# Editing a nanobody against shikimate kinase

The target is shikimate kinase from Bacteroidota.

Target sequence: MLIFLIGYMASGKSSVGPRLANELGFNFVDLDDLIEEKYRVSIKDFFQKYGENQFRILENRMLHQTFQLSNTVIATGGGTACYFDNMGLMNQHGLTIYFKQGIEELYQRLKQSKKPRPMLSSSSEAELKKEIQRHLNQRIPYYEKAHLIYDEHQMNIHQLAEAVLRYENQY

Starting nanobody, numbered sequentially along its chain: QVQLVESGGGLVQAGGSLRLSCAASGITVTNYLMAWYRQDPGKQRALVARIYRSGGTSYDDSVKGRFTISRDNAKNTVHLQMNSLKPEDTAVYYCNAWIGARNENYWGQGTQVTVSS

Folding the sequences together gives this model.
Amino acid sequence: MLIFLIGYMASGKSSVGPRLANELGFNFVDLDDLIEEKYRVSIKDFFQKYGENQFRILENRMLHQTFQLSNTVIATGGGTACYFDNMGLMNQHGLTIYFKQGIEELYQRLKQSKKPRPMLSSSSEAELKKEIQRHLNQRIPYYEKAHLIYDEHQMNIHQLAEAVLRYENQY
Amino acid sequence: QVQLVESGGGLVQAGGSLRLSCAASGITVTNYLMAWYRQDPGKQRALVARIYRSGGTSYDDSVKGRFTISRDNAKNTVHLQMNSLKPEDTAVYYCNAWIGARNENYWGQGTQVTVSS
Repeated sequence: MLIFLIGYMASGKSSVGPRLANELGFNFVDLDDLIEEKYRVSIKDFFQKYGENQFRILENRMLHQTFQLSNTVIATGGGTACYFDNMGLMNQHGLTIYFKQGIEELYQRLKQSKKPRPMLSSSSEAELKKEIQRHLNQRIPYYEKAHLIYDEHQMNIHQLAEAVLRYENQY
Repeated sequence: QVQLVESGGGLVQAGGSLRLSCAASGITVTNYLMAWYRQDPGKQRALVARIYRSGGTSYDDSVKGRFTISRDNAKNTVHLQMNSLKPEDTAVYYCNAWIGARNENYWGQGTQVTVSS
């Protein structure tokens, strides 16, 4: 079984994902870490040298390689679900979970984060929040195609794990 | 060879209590998701309670506040303490062990619980 975590940057996929994997006895991988590890390049440096289109092709190829894994929780990038047929493929090959967060929480987490965000270019706080809102609005239609929606204000990790287990048993 | 052996079932009056036990061999209960299911005649097994590898628990809404799942790691045993029993709790109760990484799923033989008015 494969579980794909989908959602905007800083939505909690990399913090909750390893905990969910441990509770279920699954492995955990982060797609961005797999890319950086395999190609020995940061995502930021790749974007600067080759641009977004080439990164999305690479990301699509790495996503396809994850389909041979088993019993793994896979955290995807904020844009992964939005390109090519990636969202449909993830829904076909595993269970998809949208990590839903409100714009204010996403903004606060991104403001405090030291992690590079090559898709965001704003230099001011006011412009950053507007850019996040525009990006999120463009991406929500893809994220909402997920099988499950996780909102940390509505459920805890064990309730999420139970939802996963019920979905597996129904199919 | 994995075995799960349930005990502690029986006949009890409504409002009473029972304690089910599941003795495991061939596996370590802390390495698995351990659960109790129950089955009415002609129906599929339904989850009653689960204990996760971290020790976190989950319950079906119909038993919350009345049933408690726990494990005794030294005895390699999982328990279901059933309080305030109702006639609706009458079923065969099964112990289950599951782990996703190995795609392993083990069941006990079941123990009958009967709650009379």

All structures and binding effects here are model predictions, so experiments could show something different.

## Trial 1: Trp98 to Arg and Ala101 to Val

The modelled interface improves when two CDR3 residues change, Trp98 to Arg and Ala101 to Val, and this variant becomes the current lead. Trp98 lies against target Phe26 and Leu165, whereas Arg98 forms a salt bridge with target Glu168. Val101 keeps alanine's backbone hydrogen bond to target Gly25, loses the one to Asn71, and packs against Gly25 and Phe26. Binder Tyr52 also loses its bond to the backbone of target Glu162. Charge pairing and a larger nonpolar side chain at 101 plausibly outweigh the losses, though their shares cannot be separated.

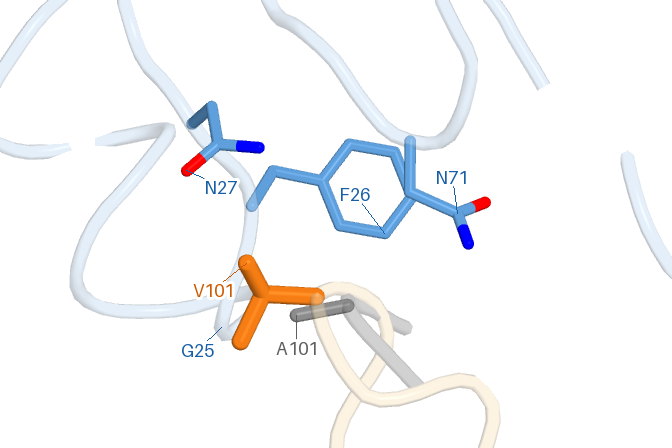
Ala101 to Val, with the old side chain gray, the new one orange, and target Gly25, Phe26 and Asn71 blue. Dashes in these pictures mark polar contacts in a single prediction; a bond that most other predictions lack is treated as absent in the text.

## Trial 2: Arg53 to Ser and Ile99 to Gly

Changing Arg53 to Ser in CDR2 and Ile99 to Gly in CDR3 gives a design that ranks far lower. Both original residues rest against target Gly25, and the variant has no reliable bound position. Shrinking them may uncover this target loop, and glycine may also make CDR3 too flexible.

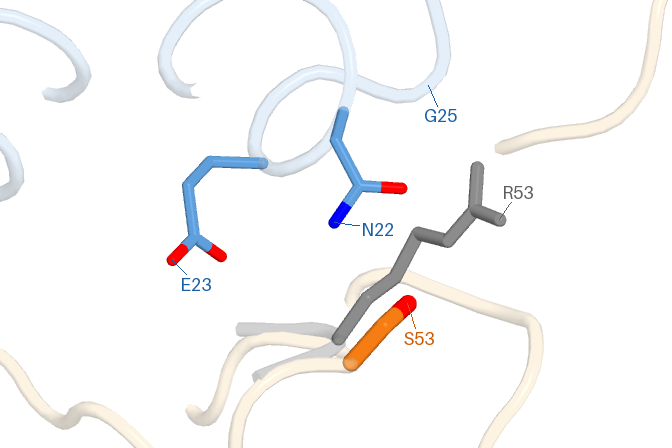
Arg53 to Ser, overlaid on the current lead's pose beside target Asn22, Glu23 and Gly25.

## Trial 3: Leu33 to Tyr and Arg98 to Leu

With Leu33 to Tyr in CDR1 and Arg98 to Leu in CDR3, the nanobody is predicted to bind far more weakly. Its placement becomes uncertain, so only the old contacts offer clues. Leucine cannot replace arginine's salt bridge to target Glu168, and tyrosine may fit poorly where Leu33 meets target Leu24.

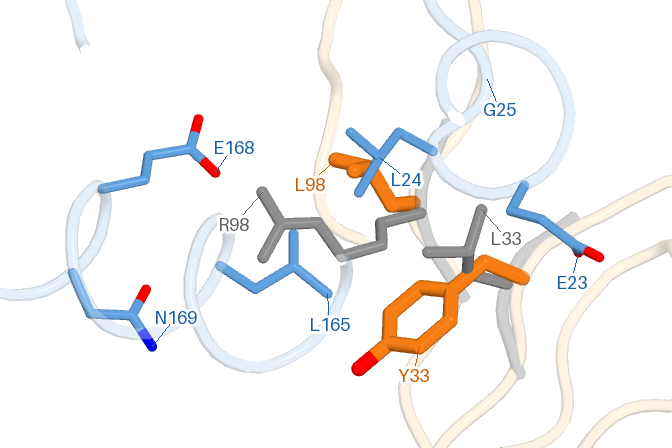
Leu33 to Tyr and Arg98 to Leu, overlaid on the current lead's pose near target Leu24, Leu165 and Glu168.

## Trial 4: Ser58 to Tyr and Ile99 to Arg

Ser58 to Tyr in CDR2, together with Ile99 to Arg in CDR3, is predicted to be harmless but brings no clear gain, so the current lead stays. Tyr58 keeps serine's contact with target Glu162 and reaches Gln159, while Arg99 only grazes target Gly25, which isoleucine packs against. A gain and a loss may cancel, or both may matter little.

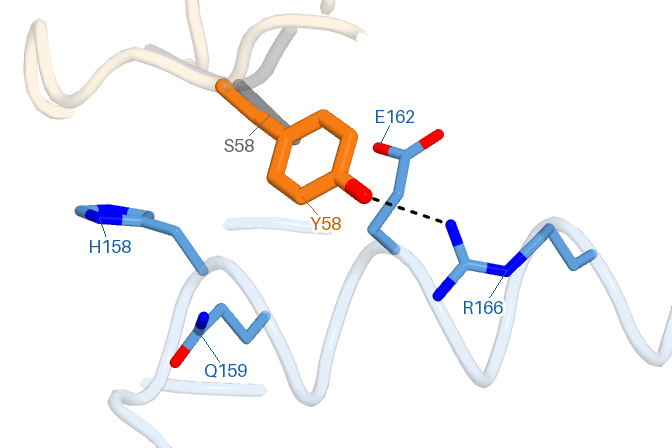
Ser58 to Tyr beside target His158, Gln159 and Glu162.

## Trial 5: Thr30 to Ser and Ser58 to Phe

Editing Thr30 to Ser in CDR1 and Ser58 to Phe in CDR2 makes the modelled interface deteriorate. Neither residue at 30 touches the target consistently, and Phe58 meets target Gln159 and Glu162 much as tyrosine does.

The larger changes appear in CDR3, which loses its salt bridge to target Glu168 and its backbone hydrogen bonds to Gly25 and Asn71. Binder Val101 gains contact with target Met1 and Glu168, and binder Tyr52 regains its bond to the Glu162 backbone, but these apparently do not compensate.

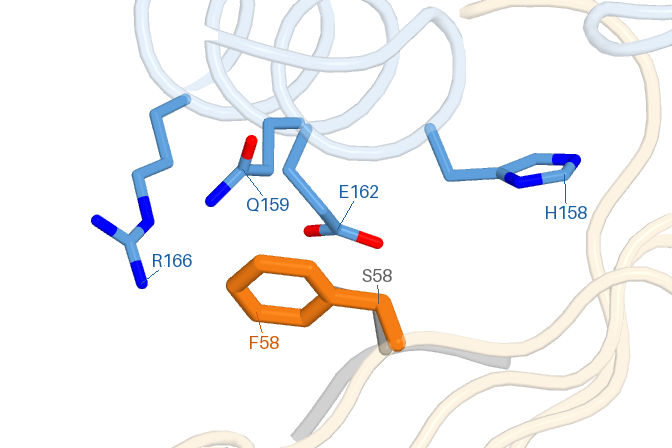
Ser58 to Phe beside target His158, Gln159 and Glu162.

## Trial 6: Leu33 to Ile and Arg53 to His

The pairing of Leu33 to Ile with Arg53 to His is predicted to be very harmful. In the current lead, these residues touch target Leu24 and Gly25 respectively, while the variant yields no trustworthy complex. Seemingly conservative edits can still alter fit: isoleucine branches closer to the backbone than leucine, and histidine is shorter than arginine and usually neutral. Either difference could be responsible.

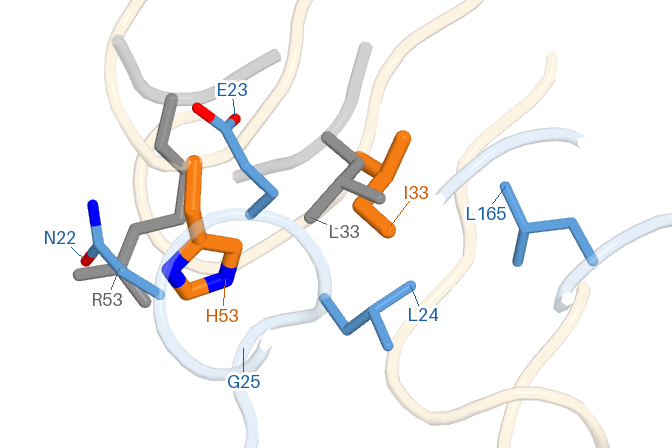
Leu33 to Ile and Arg53 to His near target Asn22, Leu24 and Gly25.

## Trial 7: Leu33 to Ala and Val101 to Phe

A variant carrying Leu33 to Ala and Val101 to Phe ranks far below the current lead, and it cannot be placed with confidence. Alanine may be too short to reach target Leu24. The rigid phenylalanine ring may crowd target Gly25 and Phe26, where valine packs and makes its backbone hydrogen bond.

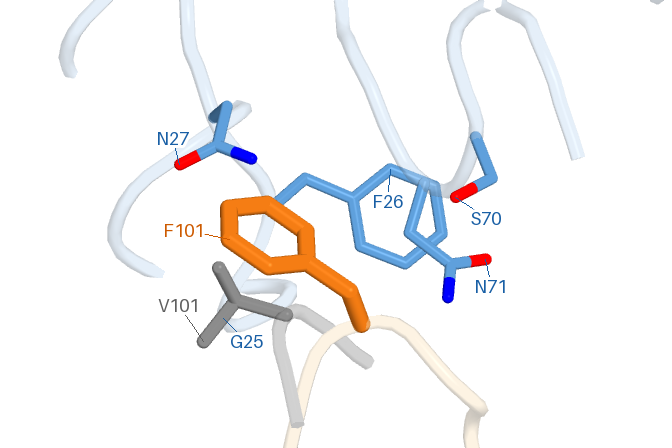
Val101 to Phe, overlaid on the current lead's pose near target Gly25, Phe26 and Asn71.

## Trial 8: Leu33 to Ile and Tyr52 to Asp

After Leu33 to Ile in CDR1 and Tyr52 to Asp in CDR2, the modelled interface deteriorates sharply, leaving no dependable pose. Tyr52 spans target Glu23, His158, Ala161 and Glu162, and hydrogen bonds to Glu162 and the His158 backbone. Aspartate removes the ring and puts a negative charge near those glutamates. That is a likely cause, although Ile33 may also disturb packing against target Leu24.

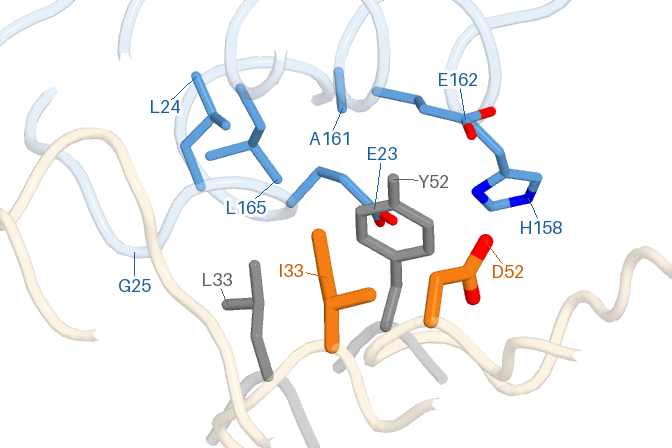
Tyr52 to Asp and Leu33 to Ile among target Glu23, Leu24, His158 and Glu162.

## Trial 9: Arg98 to Phe and Val101 to Ala

Arg98 to Phe and Val101 to Ala yield a nanobody predicted to bind more weakly. Phe98 exchanges the salt bridge to target Glu168 for contact with Phe26. Ala101 still touches target Phe26 and bonds to the Gly25 backbone, but no longer packs against Gly25, and binder Ser54 loses its backbone bond to target Glu23. This nearly reverses the first trial and supports the same reading: arginine with valine seems to suit the site better than an aromatic residue with alanine.

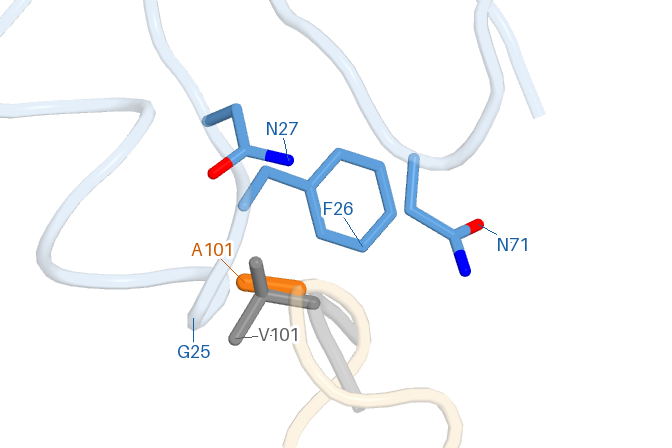
Val101 to Ala beside target Gly25, Phe26 and Asn71.

## Trial 10: Leu33 to Pro and Ser58 to Val

Together, Leu33 to Pro and Ser58 to Val are predicted to be strongly harmful. The old residues touch target Leu24 and Glu162 respectively, but the variant's position is too uncertain to assign new contacts. Proline restricts the backbone and lacks an amide hydrogen, so it may distort CDR1. Valine's effect cannot be read from this pair.

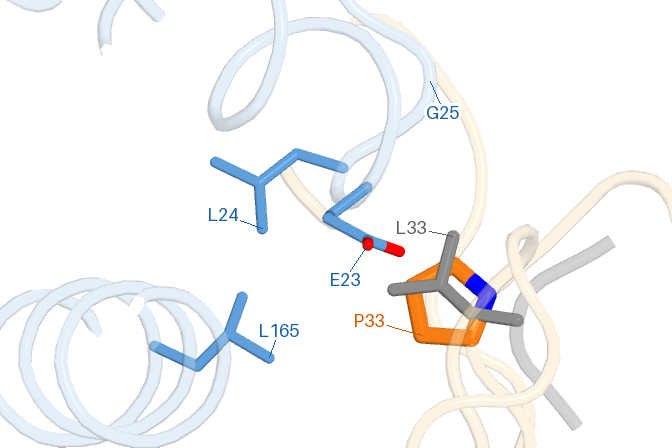
Leu33 to Pro near target Leu24, Gly25 and Leu165.

## Trial 11: Ser58 to Val and Val101 to Leu

Combining Ser58 to Val with Val101 to Leu gives a design that ranks higher and becomes the current lead. Val58 keeps the contact with target Glu162 and adds His158. Leu101 leaves target Gly25 and settles among Met1, Phe26, Leu165 and Glu168, a largely nonpolar patch that plausibly suits its longer side chain.

Elsewhere, binder Tyr52 recovers its bond to the target Glu162 backbone, and binder Gly100 switches its backbone bond from target Asn71 to Leu24. Either edit could drive the gain, and the tolerance for Val58 points to proline as the problem in the previous trial.

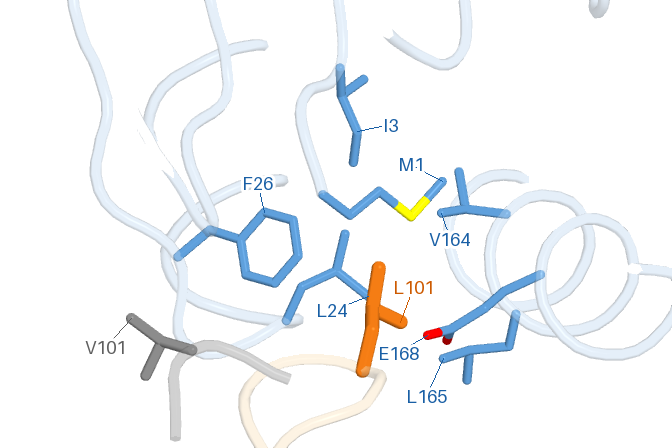
Val101 to Leu, with the old binder overlaid on the new pose near target Met1, Phe26, Leu165 and Glu168.

## Trial 12: Tyr52 to Asn and Arg53 to Val

Changing the CDR2 neighbours Tyr52 to Asn and Arg53 to Val leaves a design predicted to bind much more weakly, with no well-defined complex. Asparagine is probably too small to span target Glu23 and the helix from His158 to Leu165 as tyrosine does. Valine lacks the reach and polarity of Arg53, which now hydrogen bonds to the backbone of target Asn22 and also contacts Glu23 and Gly25.

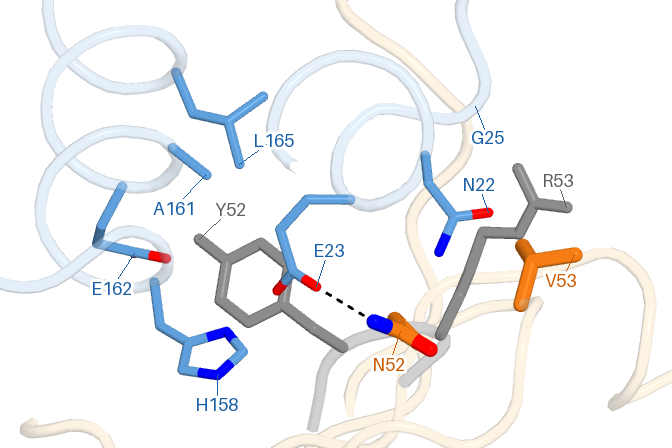
Tyr52 to Asn and Arg53 to Val near target Asn22, Glu23, His158 and Glu162.

## Trial 13: Arg53 to Ser and Ser54 to Asp

With Arg53 to Ser and Ser54 to Asp in CDR2, the modelled interface deteriorates severely, and no convincing pose emerges. Ser54 hydrogen bonds to target Glu23 through both backbone and side chain. Placing an aspartate there while removing the adjacent positive charge probably makes the loop repel that glutamate.

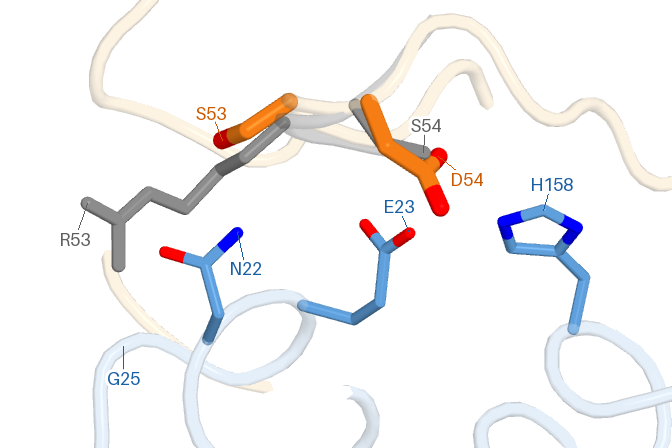
Ser54 to Asp and Arg53 to Ser, overlaid on the current lead's pose near target Asn22, Glu23 and His158.

## Trial 14: Ile99 to Arg and Asn103 to Lys

The CDR3 edits Ile99 to Arg and Asn103 to Lys are predicted to be harmful. Isoleucine's packing against target Gly25 gives way to glancing contact with Leu24 and Gly25, and Lys103 loses asparagine's faint touch on target Asn71. Binder Tyr52 also stops packing against target Glu162. These small losses may add up, or extra positive charge may unsettle a loop already carrying Arg98 and Arg102.

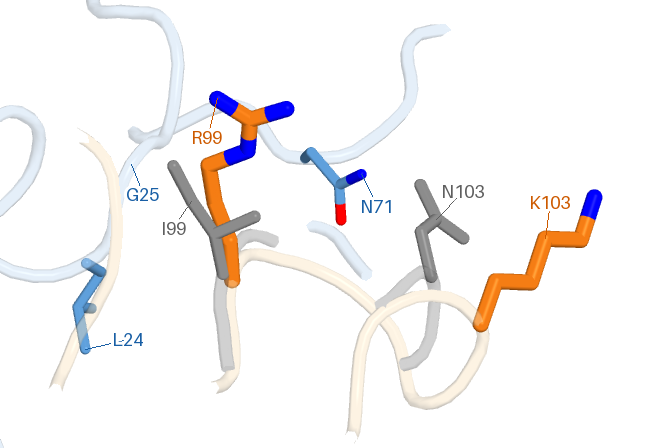
Ile99 to Arg and Asn103 to Lys near target Leu24, Gly25 and Asn71.

## Trial 16: Ile99 to Arg and Asn105 to Asp

This pair is taken up below, in its turn after trial 15.

## Trial 15: Tyr52 to Arg and Leu101 to Lys

Tyr52 to Arg plus Leu101 to Lys ranks far lower, and the nanobody has no reliable placement. Target Glu23, Glu162 and Glu168 might seem to invite positive charges. However, both original side chains also cover nonpolar surface, including target Leu165, and charged replacements probably fill those spaces poorly.

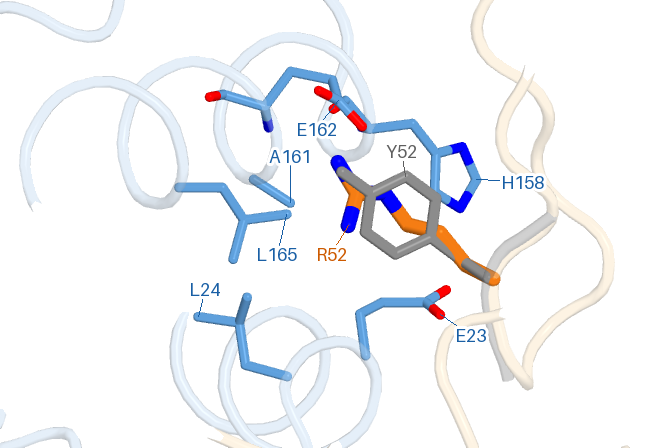
Tyr52 to Arg, overlaid on the current lead's pose among target Glu23, His158, Glu162 and Leu165.

## Trial 16: Ile99 to Arg and Asn105 to Asp

When Ile99 to Arg is paired with Asn105 to Asp in CDR3, the nanobody is predicted to bind more tightly, and both edits are kept. Neither new residue touches the target steadily, and isoleucine's contact with target Gly25 disappears. Binder Leu101 gains packing and a backbone hydrogen bond with target Leu24, and binder Arg102 reaches target Met1. Meanwhile, binder Leu33, Tyr52 and Arg53 stop packing against target Leu24, Glu162 and Gly25 respectively.

The contacts do not clearly explain the gain. Trial 14 puts the same Arg99 into the same design, so the difference lies with the partner edits. Asp105 may help balance the loop's positive charge, whereas Lys103 adds to it.

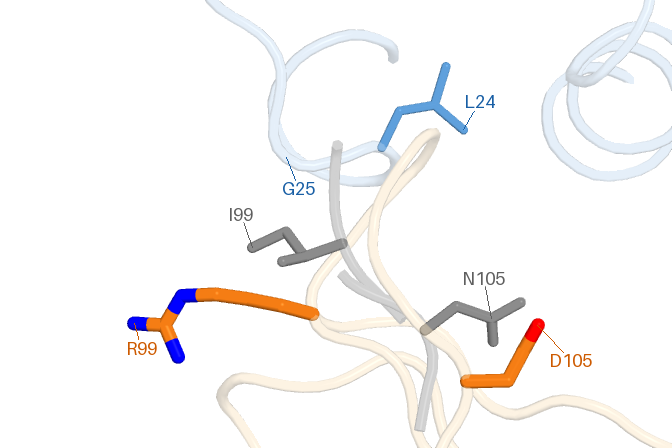
Ile99 to Arg and Asn105 to Asp, shown with target Leu24 and Gly25.

## The accumulated edits

The best design overall comes from trial 16 and carries Ser58 to Val, Trp98 to Arg, Ile99 to Arg, Ala101 to Leu and Asn105 to Asp. It ranks far higher than the starting nanobody, and its interface is predicted with confidence.

Final sequence: QVQLVESGGGLVQAGGSLRLSCAASGITVTNYLMAWYRQDPGKQRALVARIYRSGGTVYDDSVKGRFTISRDNAKNTVHLQMNSLKPEDTAVYYCNARRGLRNEDYWGQGTQVTVSS

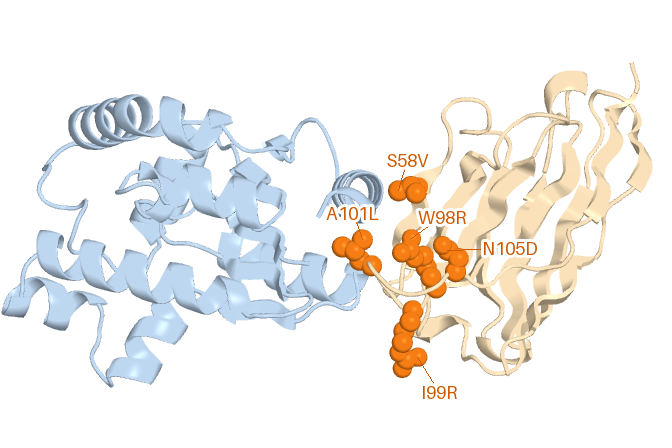
The whole final complex, with the target pale blue, the binder pale orange and the side chains that differ from the start as orange spheres.

## What this target wants from a binder

The predictions favor a binder that covers the nonpolar surface around target Leu24, Phe26 and Leu165 while offering polar partners to Glu23, Glu162 and Glu168.

In CDR2, they favor keeping Tyr52, which combines aromatic packing with hydrogen bonds to target Glu162, along with Arg53 and Ser54 beside target Glu23. The compact Val58 fits against the target helix, while designs with aromatic rings there bring no gain. Binder Arg50 forms a salt bridge with Glu162 and framework Leu47 rests against it, though neither is varied.

In CDR3, the favored combination is a positive Arg98 for target Glu168 and an aliphatic Leu101 for the nonpolar patch, with Arg102 reaching target Met1, Glu168 and Tyr171. The Arg99 and Asp105 pair appears to help indirectly.

The predictions argue against acidic residues at binder positions 52 and 54, shorter side chains at 53, and phenylalanine or lysine at 101. Every design replacing Leu33 also ranks far lower, even though its target contact is absent from the final complex. Because all edits come in pairs, these preferences are firmer for the combinations than for any single residue.